Sequence edits to a minibinder against a DUF6616 family protein

The target is a DUF6616 family protein from an unclassified Methylobacterium.

Target sequence: MSHYLIELYTAKPAWLALSQDEREHFLSAIDSAMPLLSKAGVEPMTFGRVDPSQRHPASHSFYAVWRCRDEAALEALVSGIAQSGWHDHFDTINACGEGVGLIDHLSQLGDLA

Starting minibinder sequence: MEKKYENMSAEELYEEFKEIFEDDFEELIELLEEFRKSKTKKEFKEIFEEMEKLVDGYSPEDILILLYFLMVNYAFRKN

Predicted starting complex, target first:
């Protein structure tokens, strides 16, 4: 069963202090790693800016959605990001877990005690 | 239940990486060191293409170890 990582994040002073070349090197490394990520069962689904004009907006600037093959891939991604130094550069919160379809999710909500 | 990656020391990760990749271990280490020293998009692309070829035939779980090792040791450049 697929697992998901949803990230919300905002750049920190450490990221803003990097030169354009340093930022590009890091970002290009991510882009270059995409086929390896897919082989490891980690799929980048979508990314974007948080739209602050919508109701109940997150305070963060960006979002990312990742789909992982299984729990092991999710744990590796979450732990790897944490160990990479990402959190020194981006103030990030995560939501992650096993995905379900809408009908099953409605049952999860209805069954709350 | 203990999560495998979160509880892995640097020494344990290195030894598992070596055990999993056996004959390919030294070439993978060379590629990772090339990645650490690289300065251009073209170099990054070439290195990851070689990594992808070298790990062709490994399980996704084994390739996760390579990805994790890369993230822990190489994601942000340290001098």
């Amino acid at each position: 069963m697929s697992h998901y990582l949803i990230e919300l994040y905002t750049a920190k002073p450490a990221w803003l202090a990097l030169s354009q070349d340093e930022r590009e090197h890091f970002l290009s490394a991510i882009d270059s790693a995409m086929p390896l990520l897919s082989k490891a069962g980690v799929e980048p689904m979508t990314f974007g800016r948080v739209d602050p004009s919508q109701r109940h907006p997150a305070s963060h600037s960006f979002y990312a959605v990742w789909r992982c093959r299984d729990e092991a891939a999710l744990e590796a991604l979450v732990s790897g990001i944490a160990q990479s130094g990402w959190h020194d550069h981006f103030d990030t919160i995560n939501a992650c877990g096993e995905g379900v379809g809408l009908i099953d999710h409605l049952s999860q909500l209805g069954d709350l005690a | 239940m203990e999560k495998k990656y979160e509880n892995m020391s640097a020494e344990e990760l290195y030894e598992e990486f070596k055990e999993i990749f056996e004959d390919d271990f030294e070439e993978l280490i060379e590629l990772l060191e090339e990645f650490r020293k690289s300065k251009t998009k073209k170099e990054f692309k070439e290195i990851f293409e070689e990594m992808e070829k070298l790990v062709d035939g490994y399980s996704p779980e084994d390739i996760l170890i390579l990805l994790y090792f890369l993230m822990v040791n190489y994601a942000f450049r340290k001098n």

All structures and binding outcomes described here come from computation rather than experiment.

Design 1 makes the edit P60E in binder helix 4, where the proline rests against target A40 and R69. The variant is predicted to perform far worse than the parent sequence, here the starting minibinder. No reliable complex is modelled, so contacts cannot explain the loss, and the edit is dropped.

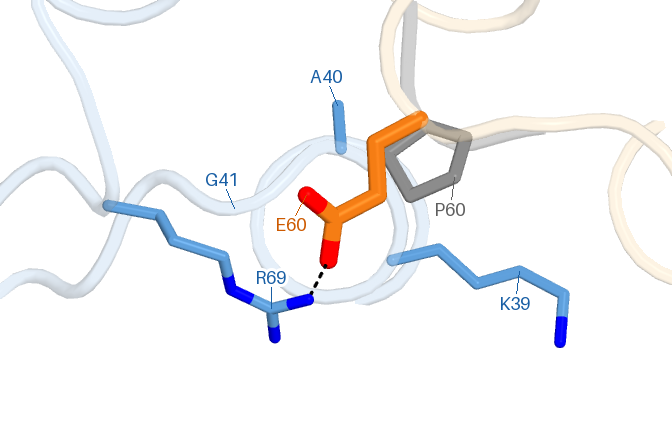
P60E beside target K39, A40, G41 and R69, with the old side chain in gray, the new one in orange and target residues in blue. Only one of the repeated predictions is pictured each time, with dashes for its possible hydrogen bonds; a bond that most other predictions lack is treated as absent in the text.

Design 2 introduces L64I in helix 4, at a leucine that contacts target A40, A73 and A76. Applied to the parent sequence, the edit is predicted to disfavor binding. The isoleucine touches target A72 and A73 but leaves A40 and A76, and binder K3 and Y5 also lose packing. Branching close to the backbone may fit this alanine-lined surface less well, and leucine is retained.

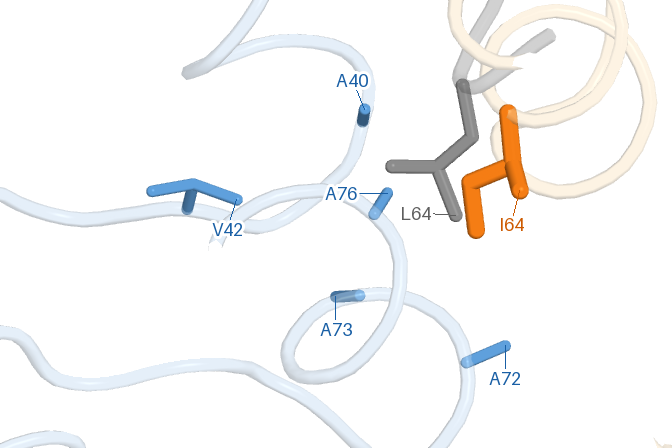
L64I with target A40, V42, A72, A73 and A76.

Design 3 combines E6S, F44W, K45A and L67R. Binder E6 makes a backbone hydrogen bond to target E75, F44 lies against target H25, S28 and A29, K45 grazes target S32, and L67 contacts target L37. The expectation is that this set greatly weakens binding, and it is discarded. The model yields no dependable arrangement of the two chains. Placing a charged arginine against a hydrophobic patch is a plausible cause, but no edit is isolated.

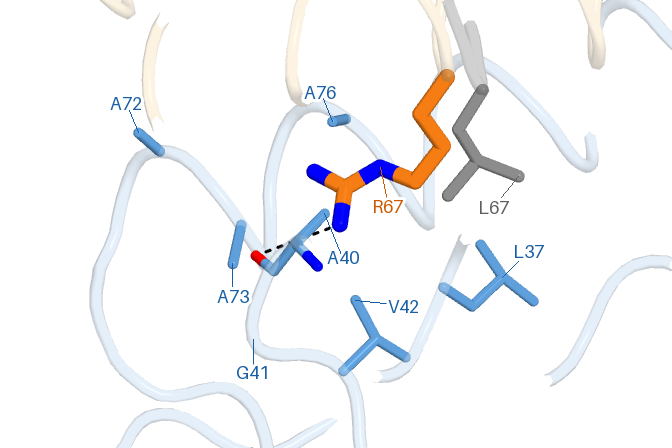
L67R with target L37, A40, G41, V42, A72, A73 and A76.

Design 4 makes the edit K39R at a binder loop lysine that only brushes target H25. Under this edit, predicted affinity holds steady. The arginine forms no persistent target contact, which suggests that the choice between these two positive side chains matters little here. The parent sequence is unchanged.

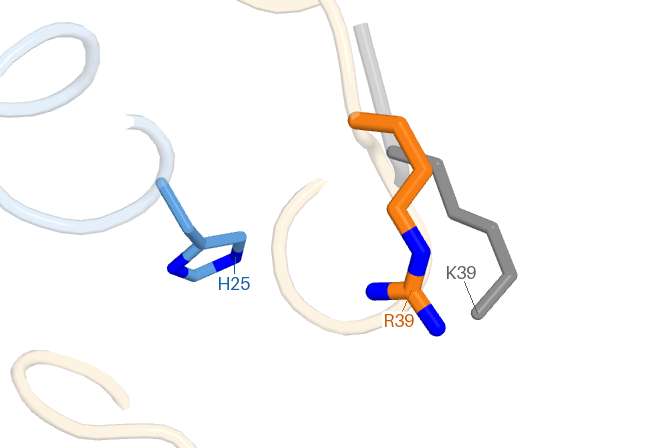
Binder K39R with target H25.

Design 5 introduces E52K in helix 3, where the glutamate lies against target K39. The prediction marks this edit as a heavy loss for binding, and it is rejected. No trustworthy complex emerges, although repulsion between the new lysine and target K39 is a reasonable inference.

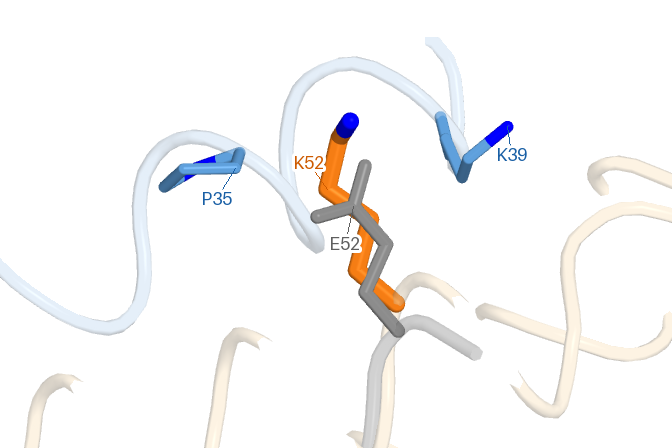
E52K with target P35 and K39.

Design 6 applies L64A to the leucine that meets target A40, A73 and A76. The computed binding outlook is strongly negative, and the binder cannot be placed with confidence. Alanine is probably too short to reach the small target side chains opposite it. Together with L64I, this suggests that both size and shape matter, and binder L64 stays.

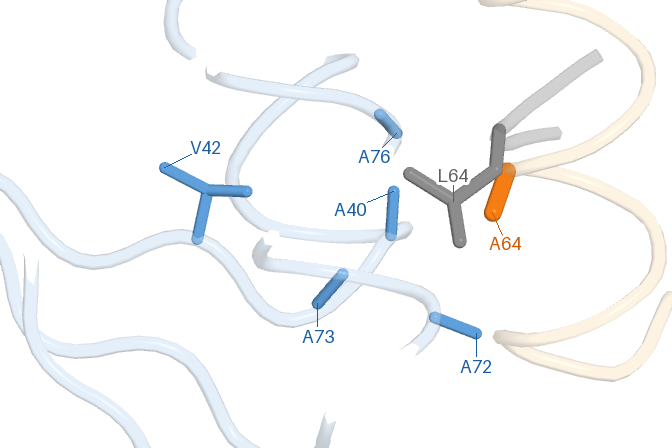
L64A with target A40, V42, A72, A73 and A76.

Design 7 makes the edit E52Q at the glutamate adjoining target K39. Against the target, the variant is predicted to perform worse than the parent sequence and is set aside. Glutamine still touches target K39 and adds target P35, but it has no charge. The order of glutamate, then glutamine, then lysine is consistent with a preference for negative charge opposite target K39.

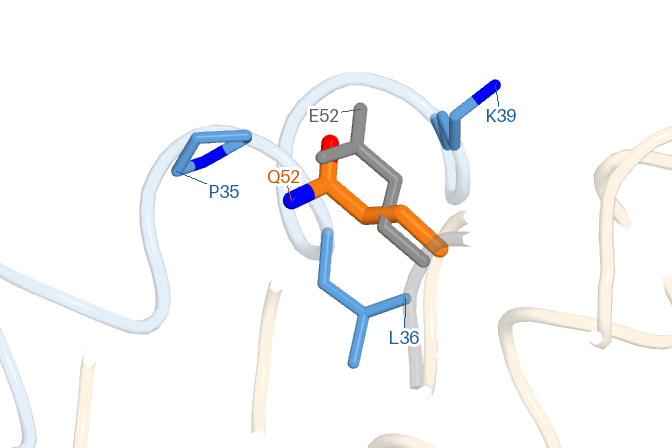
E52Q with target P35, L36 and K39.

Design 8 introduces L67V in helix 4, where the leucine contacts target L37. Applied to the parent sequence, the edit is predicted to favor binding strongly. The valine sits against target L36, L37 and A40, while target L36 gains a contact with binder E52 and loses one with binder I63. A shorter hydrophobic side chain may let the helix settle more snugly onto this nonpolar patch. This design becomes the parent sequence.

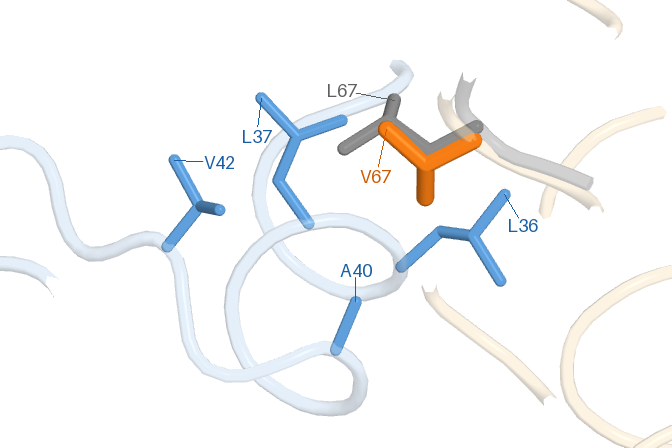
L67V with target L36, L37, A40 and V42.

Design 9 applies S38A to a loop serine whose backbone forms a hydrogen bond with target H25. The edit is expected to weaken binding and is not kept. Alanine preserves the backbone bond, so the local contacts do not explain the result. The serine hydroxyl may help to shape the loop.

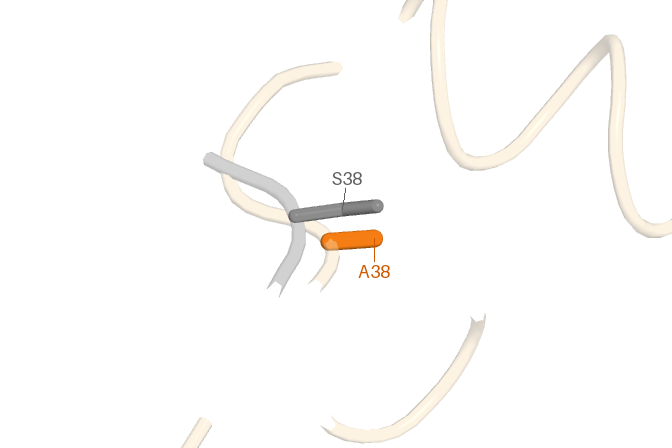
S38A, with no target residue near enough to be drawn.

Design 10 combines F44V, E52D, P60E and A75G. In the parent sequence, F44 contacts target H25, S28 and A29, and E52 contacts target P35, L36 and K39. Binder P60 meets target A40 and R69, and binder A75 meets target S84. Under these edits, predicted affinity goes up, and all four are carried into the new parent sequence.

Binder V44 keeps the partners of the phenylalanine, D52 forms a salt bridge and a backbone hydrogen bond with target K39, E60 forms a salt bridge with target R69, and G75 scarcely reaches target S84. Binder F35 and S38 gain hydrogen bonds to target H25, while V67 loses target A40. The new charge pairs may contribute, but no single edit can be credited. P60E alone was strongly unfavorable in design 1, so its effect appears to depend on the surrounding sequence.

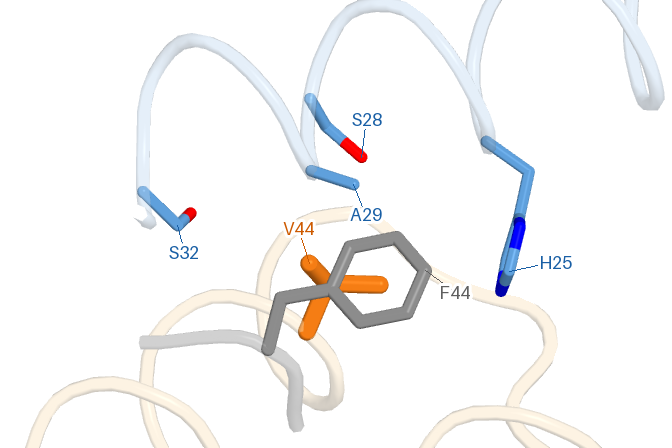
F44V with target H25, S28, A29 and S32.

Design 11 makes the edit M71F in helix 4, where the methionine lies over target G80. The prediction rates it neutral for binding. The ring extends the contact to target L77 and I81, while binder F35 loses its backbone hydrogen bond to target H25. These changes may offset each other, and methionine is retained.

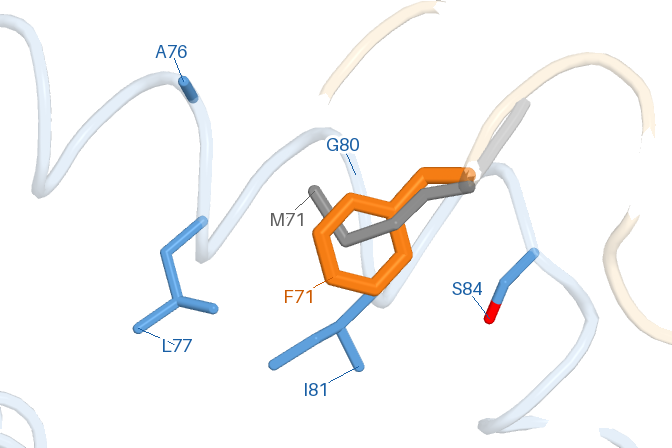
M71F with target A76, L77, G80, I81 and S84.

Design 12 combines M1I, K3N, V55I and K78F. Binder K3 rests against target E75, whereas binder M1, V55 and K78 make only marginal contact with target E71, L36 and Q83, respectively. The computed binding outlook is negative, and the set is dropped. Binder I1 has no lasting contact, N3 stays on target E75, I55 meets target L36 and K39, and F78 reaches target L18 and E22. However, binder K4, Y5 and E6 lose their backbone hydrogen bonds to target E75. That loss may outweigh the added packing, though the responsible edit is unknown.

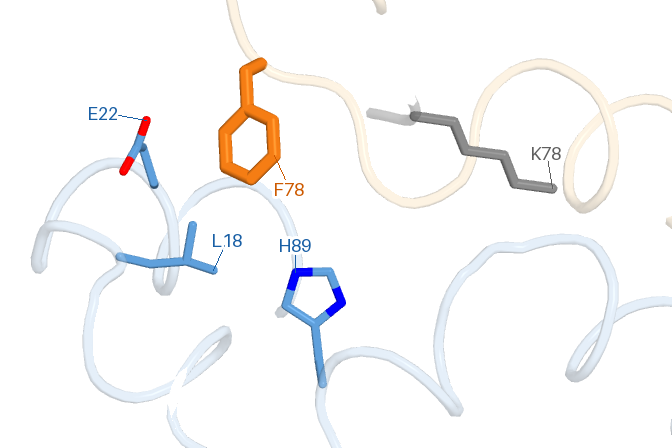
K78F with target L18, E22 and H89, with the old binder superimposed on the new pose.

Design 13 introduces K41A in helix 3, at a lysine that touches target S28. The variant is predicted to perform on par with the parent sequence and is not adopted. Alanine only skims target E24 and S28, and binder F48 loses its contact with target A29. The lysine therefore seems to contribute little.

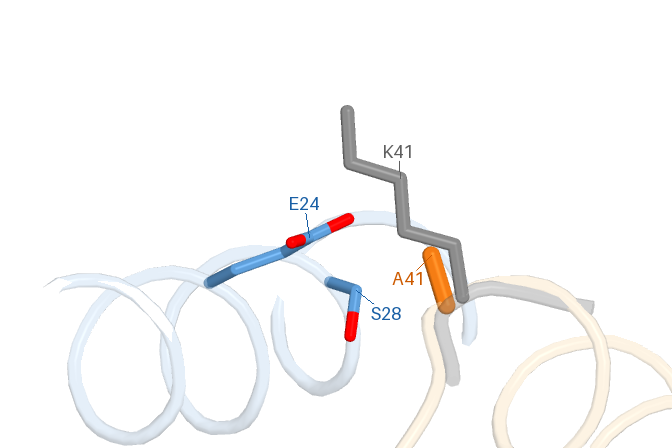
K41A with target E24 and S28.

Design 14 combines K3M, Y5F, L64F and Y68W. Binder K3 contacts target E75, and Y5 contacts target A72, E75 and A76, with a backbone hydrogen bond to E75. Binder L64 meets target A40, A73 and A76. Binder Y68 covers target A76, S79 and G80 and forms hydrogen bonds with target S79 and Q83. Applied to the parent sequence, these edits are predicted to disfavor binding strongly, and none is kept.

Binder M3 only grazes target E71, F5 loses steady contact, F64 retains only target A40, and W68 retains only target A76. The larger rings may hold helix 4 away from a surface that has little room for them, although the combined edits prevent a firm assignment.

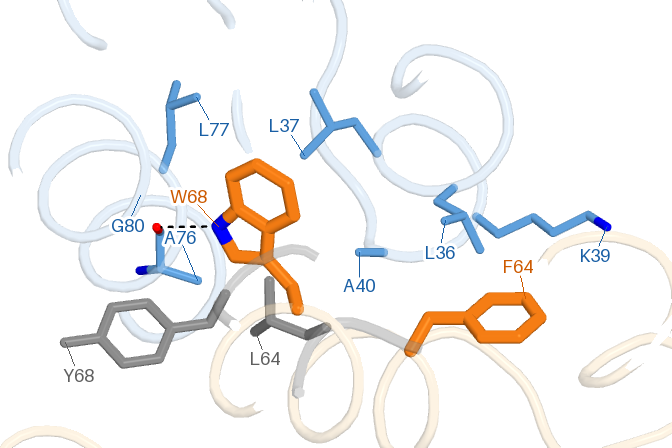
Y68W and L64F with target L36, L37, K39, A40, A76, L77 and G80.

Design 15 combines E6D, F48Y, D56E and E60Q. Binder E6 bonds through its backbone to target E75, and F48 lies against target A29, S32, A33 and L36. Binder D56 and E60 form salt bridges with target K39 and R69, respectively. The expectation is that binding is essentially unchanged, and the parent sequence stands.

Binder D6 keeps the backbone bond and adds a hydrogen bond to target S79, but brings its negative charge near target E75. Binder Y48 keeps the same partners, and E56 barely reaches target K39. Binder Q60 forms hydrogen bonds with target R69, D70 and the backbone of A40. The new hydrogen bonds may compensate for the lost salt bridges.

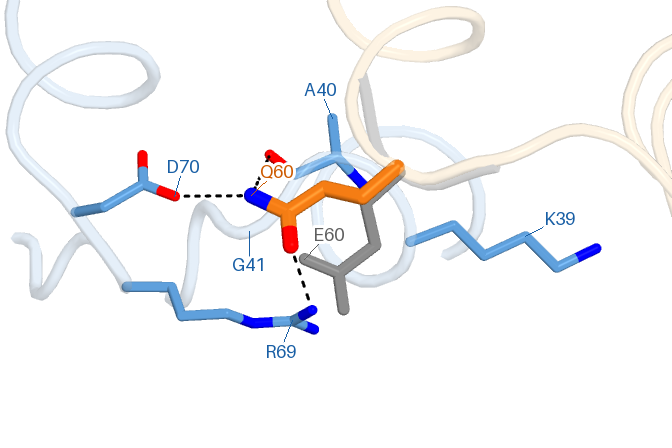
E60Q with target K39, A40, G41, R69 and D70.

Design 16 makes the edit F76Y in the C-terminal loop. The phenylalanine sits among target W15, F26, G85, W86 and H89, and its backbone bonds to that of target S84. Under this edit, predicted affinity stays about level. Tyrosine keeps the backbone bond but now lies against target H25 and F26, forming hydrogen bonds with H25, while binder R77 engages target Q83. Polar contacts appear to replace aromatic packing without net benefit, and phenylalanine stays.

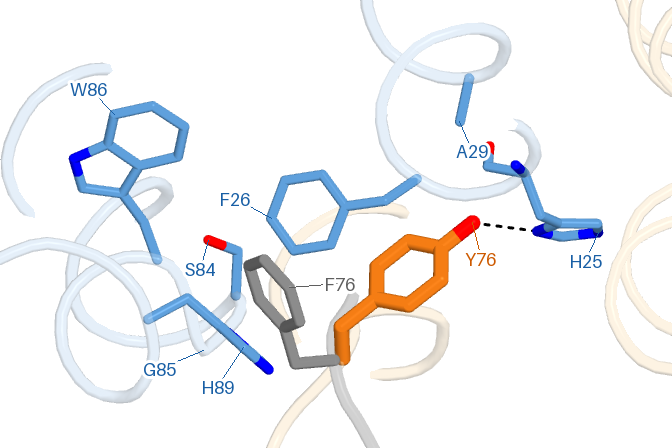
F76Y with target H25, F26, A29, S84, G85, W86 and H89.

Design 17 applies Y5F alone, at the tyrosine that contacts target A72, E75 and A76 and bonds through its backbone to E75. The edit is judged neutral for predicted binding and is not adopted. Phenylalanine keeps the backbone bond and the packing against target E75 and A76. The hydroxyl thus seems dispensable, and Y5F by itself is unlikely to explain design 14.

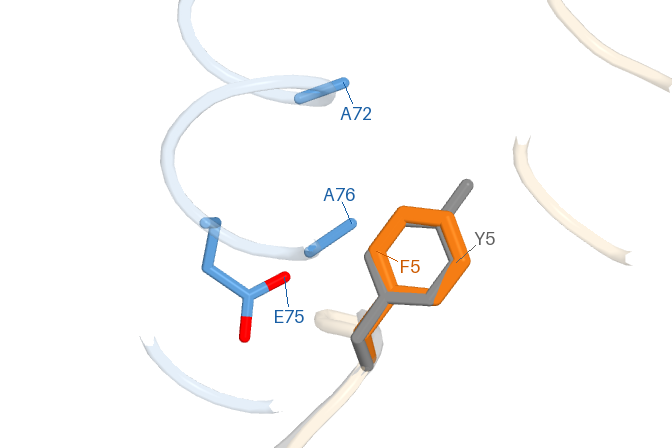
Y5F with target A72, E75 and A76.

The best sequence overall is design 10, which carries F44V, E52D, P60E, L67V and A75G. It is predicted to bind far better than the starting minibinder, and its interface is modelled with confidence.

Final sequence: MEKKYENMSAEELYEEFKEIFEDDFEELIELLEEFRKSKTKKEVKEIFEEMDKLVDGYSEEDILILVYFLMVNYGFRKN

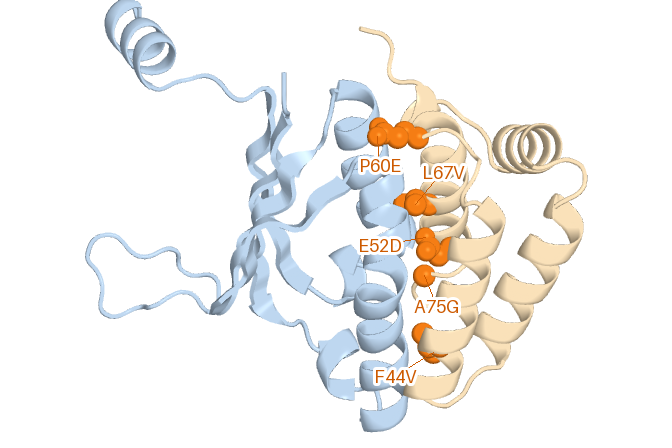
The final complex, with the target in pale blue, the binder in pale orange and side chains that differ from the start as orange spheres.

The predictions favor a closely fitted hydrophobic face on binder helices 3 and 4. Binder F48, I63, L66 and V67 surround target L36, and valine in place of leucine at position 67 is the only gain traced to a single edit. Position 64 favors leucine against target A40, A73 and A76. Binder Y68 and M71 cover target G80, and position 76 accepts phenylalanine or tyrosine near target F26.

Around this core, the predictions favor an acidic residue at binder position 52 opposite target K39. Position 60 accommodates glutamate or glutamine near target R69, although this is seen only alongside other edits. The best model also retains S38 near target H25 and the backbone bonds from binder residues 4 to 6 to target E75. The changes to avoid are removing or reversing the charge at 52, shortening or reshaping L64, and replacing S38 with alanine. Arginine at 67 and larger rings at 64 and 68 are also suspect, on the weaker evidence of combined edits.